User: The target is a DUF305 domain-containing protein from Pseudonocardiaceae.

Target sequence: MRTFPATPGRFRALWGATLLLLVACSSPSSPEPVTSSPFNTTDTAWIQLMIPMNEQLLPALDLAPPALATFTADLRTSHEQELVALKGLRTRADLPDANVHAGHQMPGLVSDADLAGLRLDPSGLPAKLREHLEQSALLARGEQDSGADQETRELAESITSKRAAQLARLGATGSG

Starting nanobody, numbered sequentially along the chain: EVQLVESGGGLVQAGGSLRLSCVASGITIEGGLYAWYRQPPGNERDWVATIWVSLTFYADSVKGRFTVSRDNAKNTLYLQMNSLEPEDTATYYCWDGVRNIWGQGTLVTVSS

Here is the predicted structure of the unmutated complex.
Amino acid sequence: MRTFPATPGRFRALWGATLLLLVACSSPSSPEPVTSSPFNTTDTAWIQLMIPMNEQLLPALDLAPPALATFTADLRTSHEQELVALKGLRTRADLPDANVHAGHQMPGLVSDADLAGLRLDPSGLPAKLREHLEQSALLARGEQDSGADQETRELAESITSKRAAQLARLGATGSG
Amino acid sequence: EVQLVESGGGLVQAGGSLRLSCVASGITIEGGLYAWYRQPPGNERDWVATIWVSLTFYADSVKGRFTVSRDNAKNTLYLQMNSLEPEDTATYYCWDGVRNIWGQGTLVTVSS
């Protein structure tokens, strides 16, 4: 005959069962089994485009005449800081580090042909800088309007503000 | 599996018009970056137009004649080509700029 000390164990078991029910009630809610990225396609396209936009500009800044030297040095610093942030977003978005825009042509994306032309005649640099600054500002506005990731949209907002200041400064420098 | 399928190519006389379609499957095109490229016979592939969200960009050679657009409900990209010239003769490709995926191309021949 299997007899447990039912009376003390039953009270402790009921008290322990109450604690077990509280522990069971404290079980974490299971997250949904499939989670989508916090990034939408607008974010990922923007990140992958802005990296080469900034990177491909940098060699052109080395071609600046003395009149633009301070402006282009400051642009380099600003664009390199943006690249650190953009590449951090690329990593967080789990995006490849390959330039999927190699050979892509669009306004503001400085090509090898553009660089070759500027080496022959650097007087074209202010126009190329203006085009880049205007187009990258426009792209940053597109990200602000349609992006999903908050950190990405905040960077785009910062870039929009910086481009406005940079364009104003370029206009003052070139209006001689 | 993501696929882009171009259609609408053909033979057209100079001054004519043609509309190319690029149907995407396996993805939703909304918000993505897409472009049209063309490869003239015996030449390298050239950029034609890009669309991203509400923004469109065009090569100088087609500006004012070509229009890129998107129909999200049909998951389809379009290239409307007007005032076609013999120099527009090429195989036209649709490109997904996020995934680096190309369509198979559609041939456009513009006769003089």
């Amino acid at each position: 005959m299997r007899t447990f000390p039912a009376t003390p164990g039953r009270f402790r078991a009921l008290w322990g069962a109450t604690l077990l029910l509280l522990v069971a009630c404290s079980s974490p809610s299971s997250p949904e089994p499939v989670t989508s990225s916090p990034f939408n396609t607008t974010d990922t396209a923007w990140i992958q485009l802005m990296i080469p936009m900034n990177e491909q500009l940098l060699p052109a800044l080395d071609l600046a005449p003395p009149a633009l030297a301070t402006f282009t040095a400051d642009l380099r610093t600003s664009h390199e800081q943006e690249l650190v942030a953009l590449k951090g977003l690329r990593t967080r978005a789990d995006l490849p580090d390959a330039n999927v825009h190699a050979g892509h042509q669009m306004p503001g994306l400085v090509s090898d042909a553009d660089l070759a032309g500027l080496r022959l005649d650097p007087s074209g640099l202010p126009a190329k800088l203006r085009e880049h600054l205007e187009q990258s500002a426009l792209l940053a506005r597109g990200e602000q309007d349609s992006g999903a990731d908050q950190e990405t949209r905040e960077l785009a907002e910062s870039i929009t503000s910086k481009r406005a200041a940079q364009l104003a400064r370029l206009g003052a420098t070139g209006s001689g | 599996e993501v696929q882009l399928v171009e259609s609408g190519g053909g033979l057209v006389q100079a001054g004519g018009s043609l509309r190319l379609s690029c149907v995407a499957s396996g993805i939703t095109i909304e918000g993505g970056l897409y472009a049209w490229y063309r490869q003239p016979p015996g030449n390298e592939r050239d950029w034609v137009a890009t669309i991203w969200v509400s923004l469109t960009f065009y090569a100088d050679s087609v500006k004012g004649r070509f229009t890129v657009s998107r129909d999200n409900a049909k998951n389809t990209l379009y290239l409307q080509m007007n005032s076609l010239e013999p120099e527009d003769t090429a195989t036209y490709y649709c490109w997904d700029g996020v995934r680096n995926i190309w369509g198979q191309g559609t041939l456009v021949t513009v006769s003089s």

All structures and binding outcomes here are computed predictions, not measurements.

The first trial is L55T with F57W, in CDR2. Binder L55 rests on target L138 and L139, and F57 on target M106 and L139. Should I expect a boost in binding?

Model: No, expect a decline. T55 only grazes target L138, while W57 meets target P107 and L139 and hydrogen-bonds to Q135. That bond may not repay the lost leucine packing, though contacts also shift elsewhere.

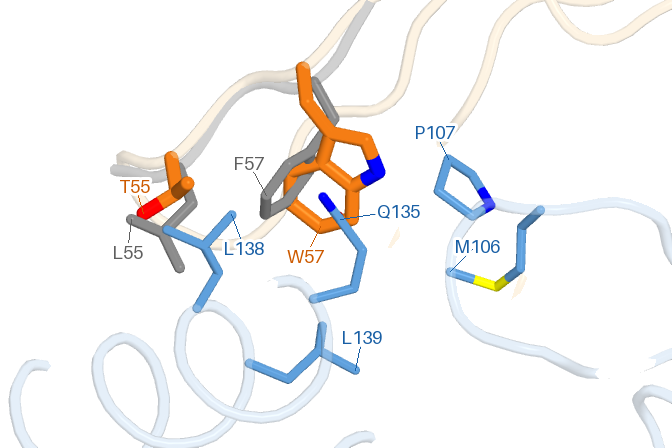
L55T and F57W by target M106, Q135, L138 and L139, with old side chains gray, new ones orange and target residues blue. Only one of the repeated predictions is pictured each time, with dashes for its possible hydrogen bonds; some don't hold up in repeat predictions, and the text doesn't count them.

User: Binder G31, in CDR1, hydrogen-bonds through its backbone to target T42. Where does G31S with F57I land relative to the working design, still the starting sequence?

Model: Below it, by prediction. S31 loses that bond, and I57 trades target M106 and L139 for L138. Either loss could be responsible.

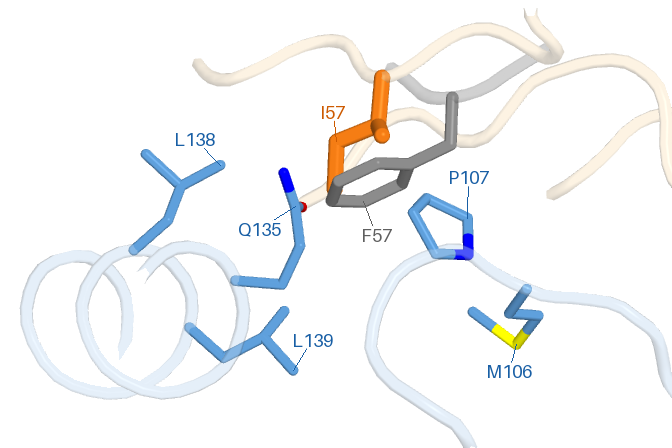
F57I near target M106, L138 and L139.

User: Binder G32 just brushes target T41. Is the G32Y version a better binder?

Model: No, it is predicted to be far poorer, with no reliable placement on the target. CDR1 may lack room for a ring here.

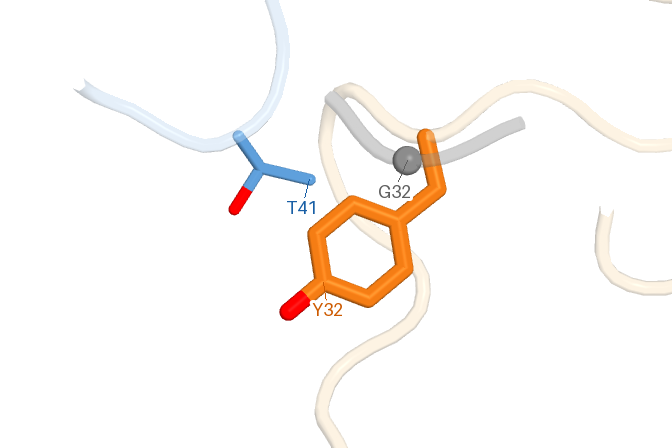
G32Y beside target T41.

User: Is G31R, at the glycine bonded to target T42, worth synthesizing for tighter binding?

Model: No, it is expected to bind far worse. No dependable complex emerges; perhaps the loop sits too close to the target helix to fit arginine.

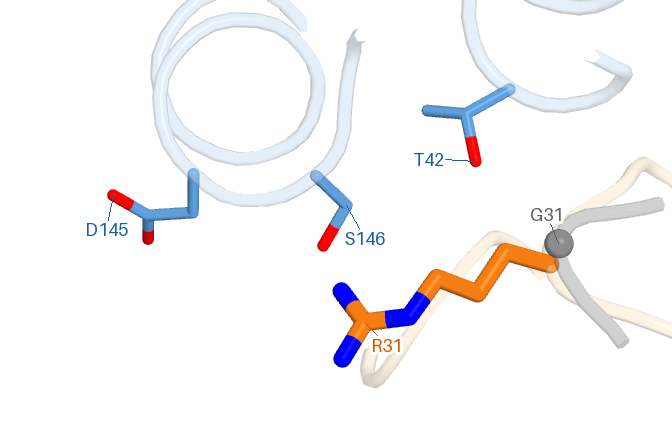
G31R overlaid on the earlier pose, near target T42, D145 and S146.

User: Does G32D, at the light contact with target T41, favor binding or disfavor it?

Model: It strongly disfavors predicted binding, leaving the pose uncertain. Since tyrosine and aspartate both fail, the loop may need glycine's small size or backbone freedom.

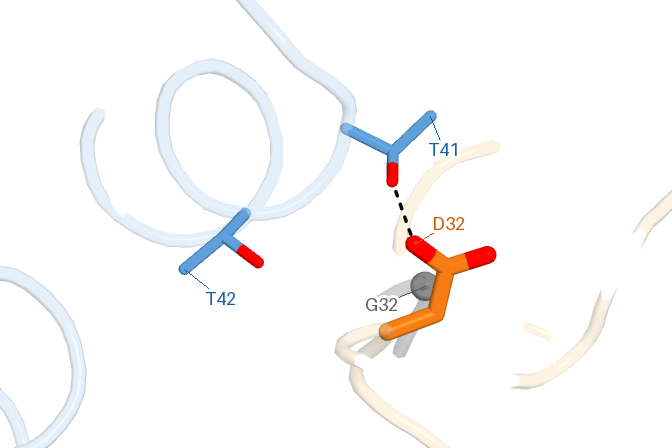
G32D near target T41 and T42.

User: In CDR2, T50 grazes target H104 and V53 lies against target T42. Rate T50W with V53I: helps, hurts, or neutral?

Model: It helps in the prediction and becomes the working design. W50 packs against target Q105 and M106 and bonds to the Q105 backbone. I53 keeps target T42 and reaches G142 and S146. Extra buried surface probably helps, but neither change can take sole credit.

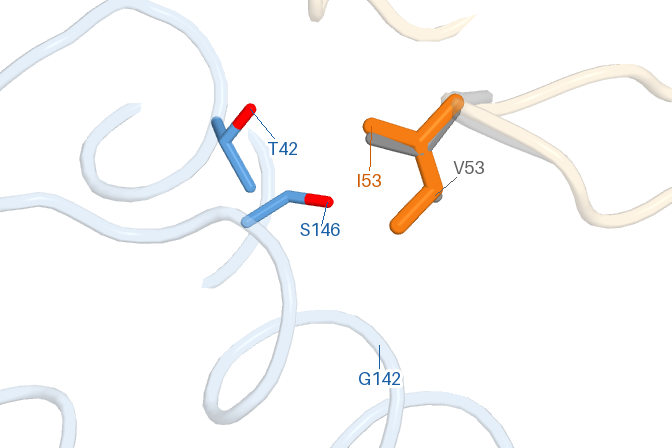
V53I among target T42, G142 and S146.

User: Should I expect I53A, which trims that contact with target T42, G142 and S146, to boost binding?

Model: No, expect a decline. A53 retains only target G142, suggesting that a larger side chain is needed to fill this space.

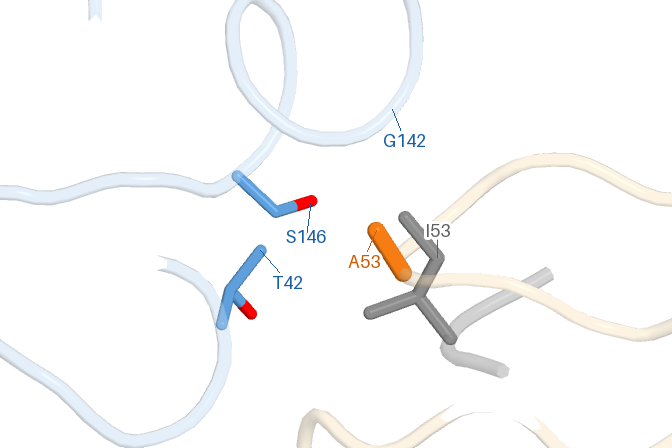
I53A among target T42, G142 and S146.

User: Binder W52 nestles among target T42, A45, W46, L139, G142 and E143. Where does W52F with I53A land against the working design?

Model: Below it, as modelled. F52 loses target E143, and A53 hardly reaches its neighbors. Both smaller side chains probably fill the site less well, though I53A already hurts alone.

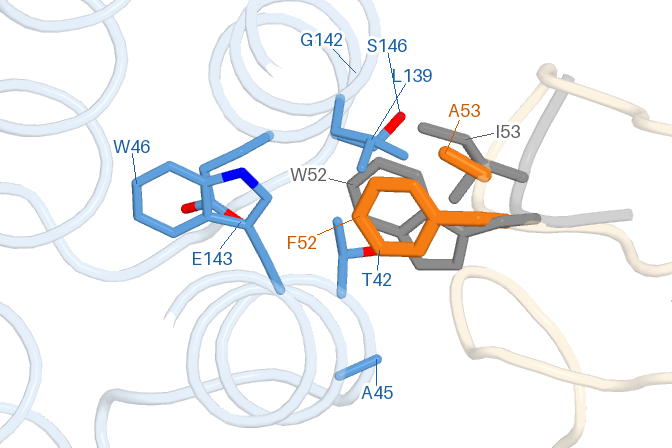
W52F and I53A near target T42, W46, G142 and E143.

User: At those same contacts, does W52K with I53D make a better binder?

Model: No, a far poorer one is predicted, without a trustworthy pose. Burying charges where hydrophobic side chains sat probably costs too much, as they must shed water.

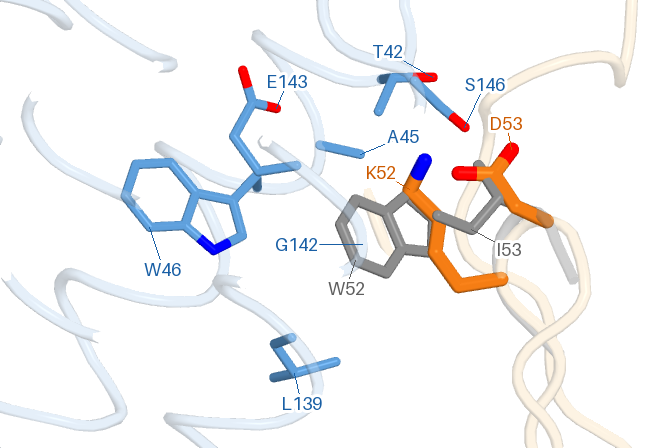
W52K and I53D overlaid on the earlier pose, near target W46, L139 and G142.

User: Binder E30 skims target T41, while L55 covers target L138 and L139. Is E30P with L55P worth synthesizing?

Model: No, its predicted binding is far worse. Neither proline holds a lasting contact, and binder W52 and F57 lose some packing. Proline's constrained backbone may distort either loop.

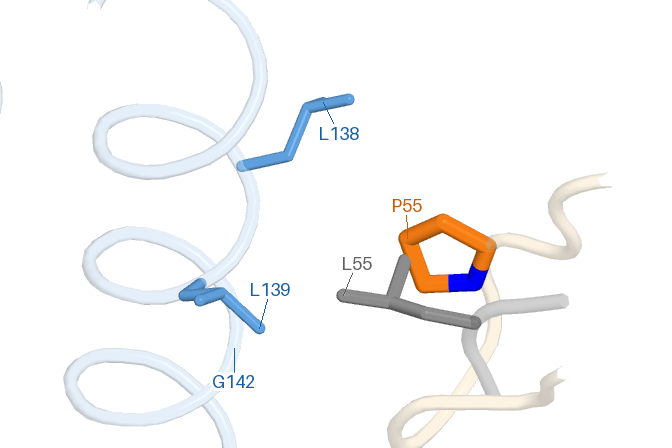
L55P near target L138, L139 and G142.

User: Binder N100, in CDR3, lightly touches target H104. Does N100D, with W52F in the tryptophan's pocket, favor binding or disfavor it?

Model: The pair is predicted to disfavor it strongly. F52 loses target A45 and E143, and D100 finds no stable partner. A less filled pocket is a plausible cause, but the changes are not separated.

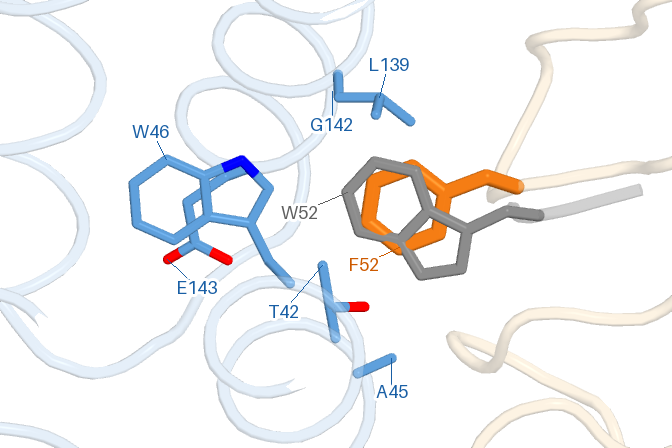
W52F near target A45, W46, L139 and E143.

User: Binder E30 grazes target T41, and L33 grazes target A45 and L49. How would you rate E30L with L33M?

Model: Neutral by prediction, so the working design stays. L30 remains marginal, while M33 settles against target A45 and L49. Losses elsewhere, including binder F57's contact with target L139, may offset that gain.

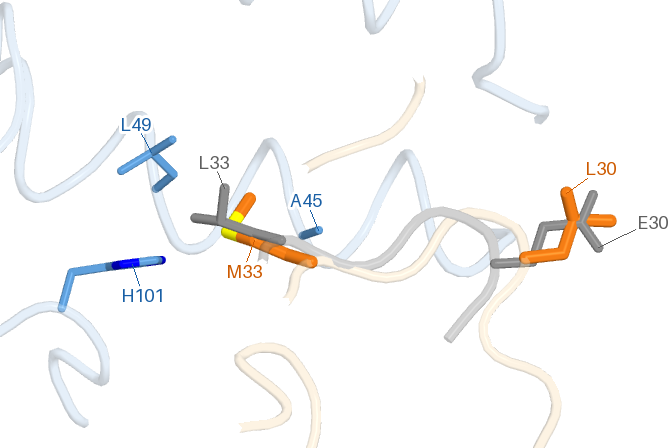
L33M and E30L, with target A45, L49 and H101.

User: Should I expect a boost from L33R, beside the same target A45 and L49?

Model: No, expect a steep decline, with no convincing pose. This nonpolar patch accommodates leucine or methionine but probably not a bulky, charged group.

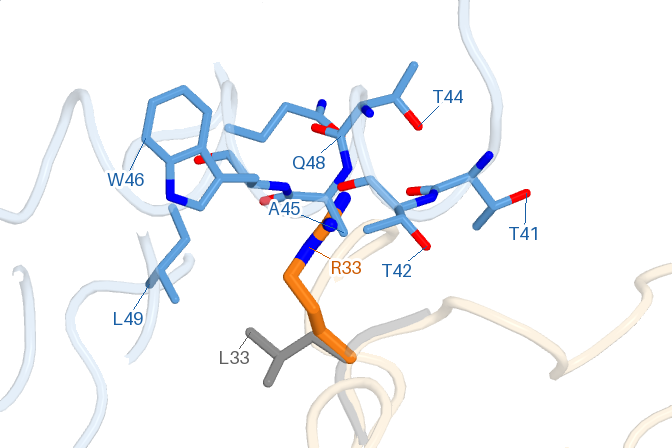
L33R overlaid on the earlier pose, near target A45, Q48 and L49.

User: Binder G97, in CDR3, has no consistent target contact. Where does G97S land?

Model: Above the working design in predicted binding, so it is carried forward. S97 lightly touches target A45, Q48, V100 and H101, and binder V98 gains target T44. Serine may steady the loop. Binder W50 loses its bond to target Q105, which therefore seems dispensable.

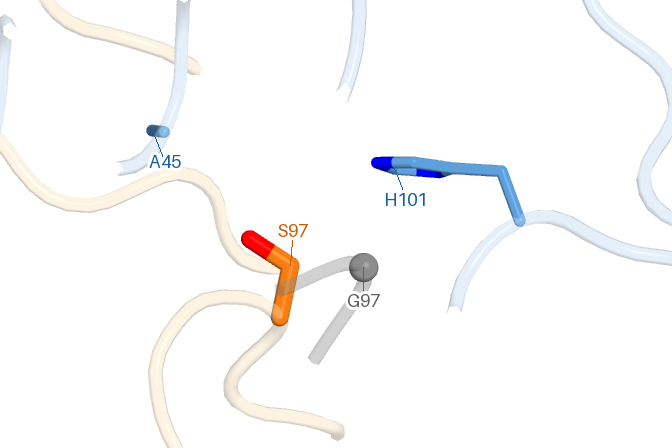
G97S near target A45 and H101.

User: Binder G31 bonds to target T42, and F57 now lies on target M106 and L138. Is G31A with F57E a better binder?

Model: No, it is modelled as far poorer and cannot be placed reliably. Glutamate probably suits that hydrophobic patch badly, and losing the glycine may also contribute.

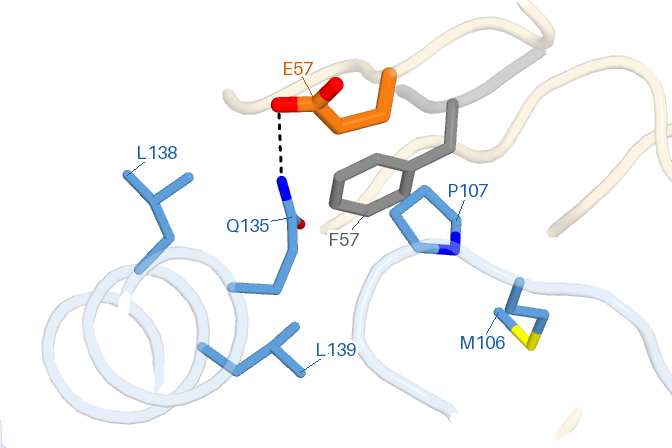
F57E near target M106, L138 and L139.

User: E30S with W52V alters the slight contact with target T41 and the pocket around target W46 and L139. Is it worth synthesizing?

Model: No, expect far worse binding. There is no credible pose to inspect, but valine is probably too small to replace tryptophan's broad ring. The share due to E30S is unknown.

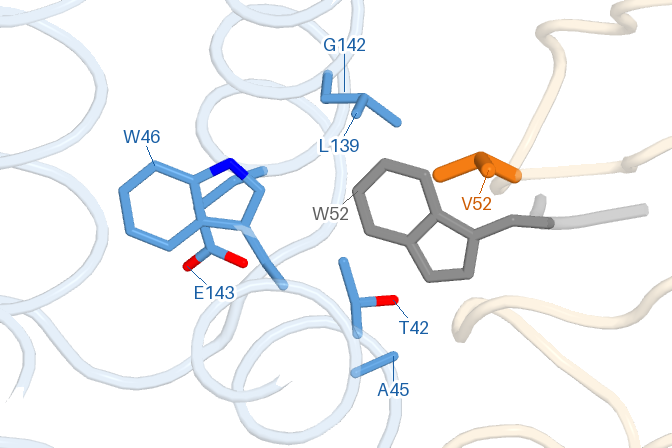
W52V near target T42, W46, L139 and E143.

User: Binder W50 now contacts target L49, H101, H104 and M106, and binder N100 rests on target V100. Does W50T with N100D favor binding or disfavor it?

Model: It favors predicted binding and becomes the working design. The restored T50 and framework W47 both pack against and hydrogen-bond to target H104, which binder Y37 and W95 release. D100 keeps target V100. The rearrangement around the histidine may explain the gain, though neither change is isolated.

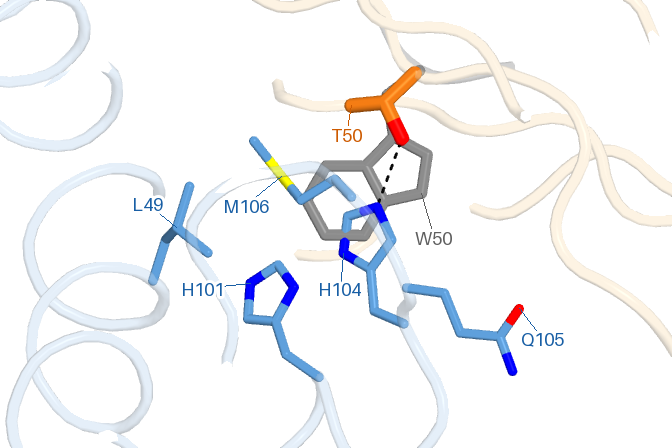
W50T near target L49, H101, H104 and M106.

User: Which design is best overall?

Model: The one carrying V53I, G97S and N100D, with position 50 back to threonine. It is predicted to bind far better than the start, with a confidently modelled interface.

Final sequence: EVQLVESGGGLVQAGGSLRLSCVASGITIEGGLYAWYRQPPGNERDWVATIWISLTFYADSVKGRFTVSRDNAKNTLYLQMNSLEPEDTATYYCWDSVRDIWGQGTLVTVSS

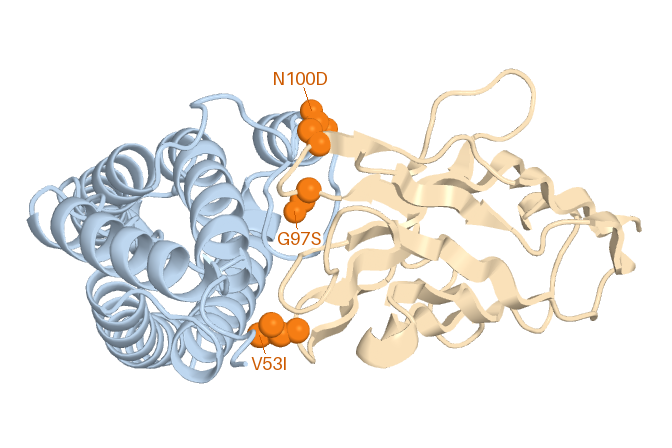
The final complex, target pale blue and binder pale orange, with the V53I, G97S and N100D side chains as orange spheres.

User: What does this target want from a binder?

Model: The predictions favor a hydrophobic CDR2 against the target's helices: tryptophan at 52 in the pocket around target W46 and L139, isoleucine at 53 reaching target G142 and S146, and leucine at 55 with phenylalanine at 57 covering target M106, L138 and L139.

At the target's loop, they favor hydrogen bonds to H104 from binder W47 and T50. In CDR3 they favor serine at 97, with W95 on target V100 and H101 and V98 on target T44 and A45. Binder D100 appears in both a losing and a winning pair, so its own value is unclear.

They also favor keeping the binder's glycines at 31 and 32 and a nonpolar residue at 33. Shrinking 53 or placing arginine at 33 is disfavored. So, on the evidence of paired changes only, are smaller residues at 52, proline at 30 or 55, and charges at 52, 53 or 57.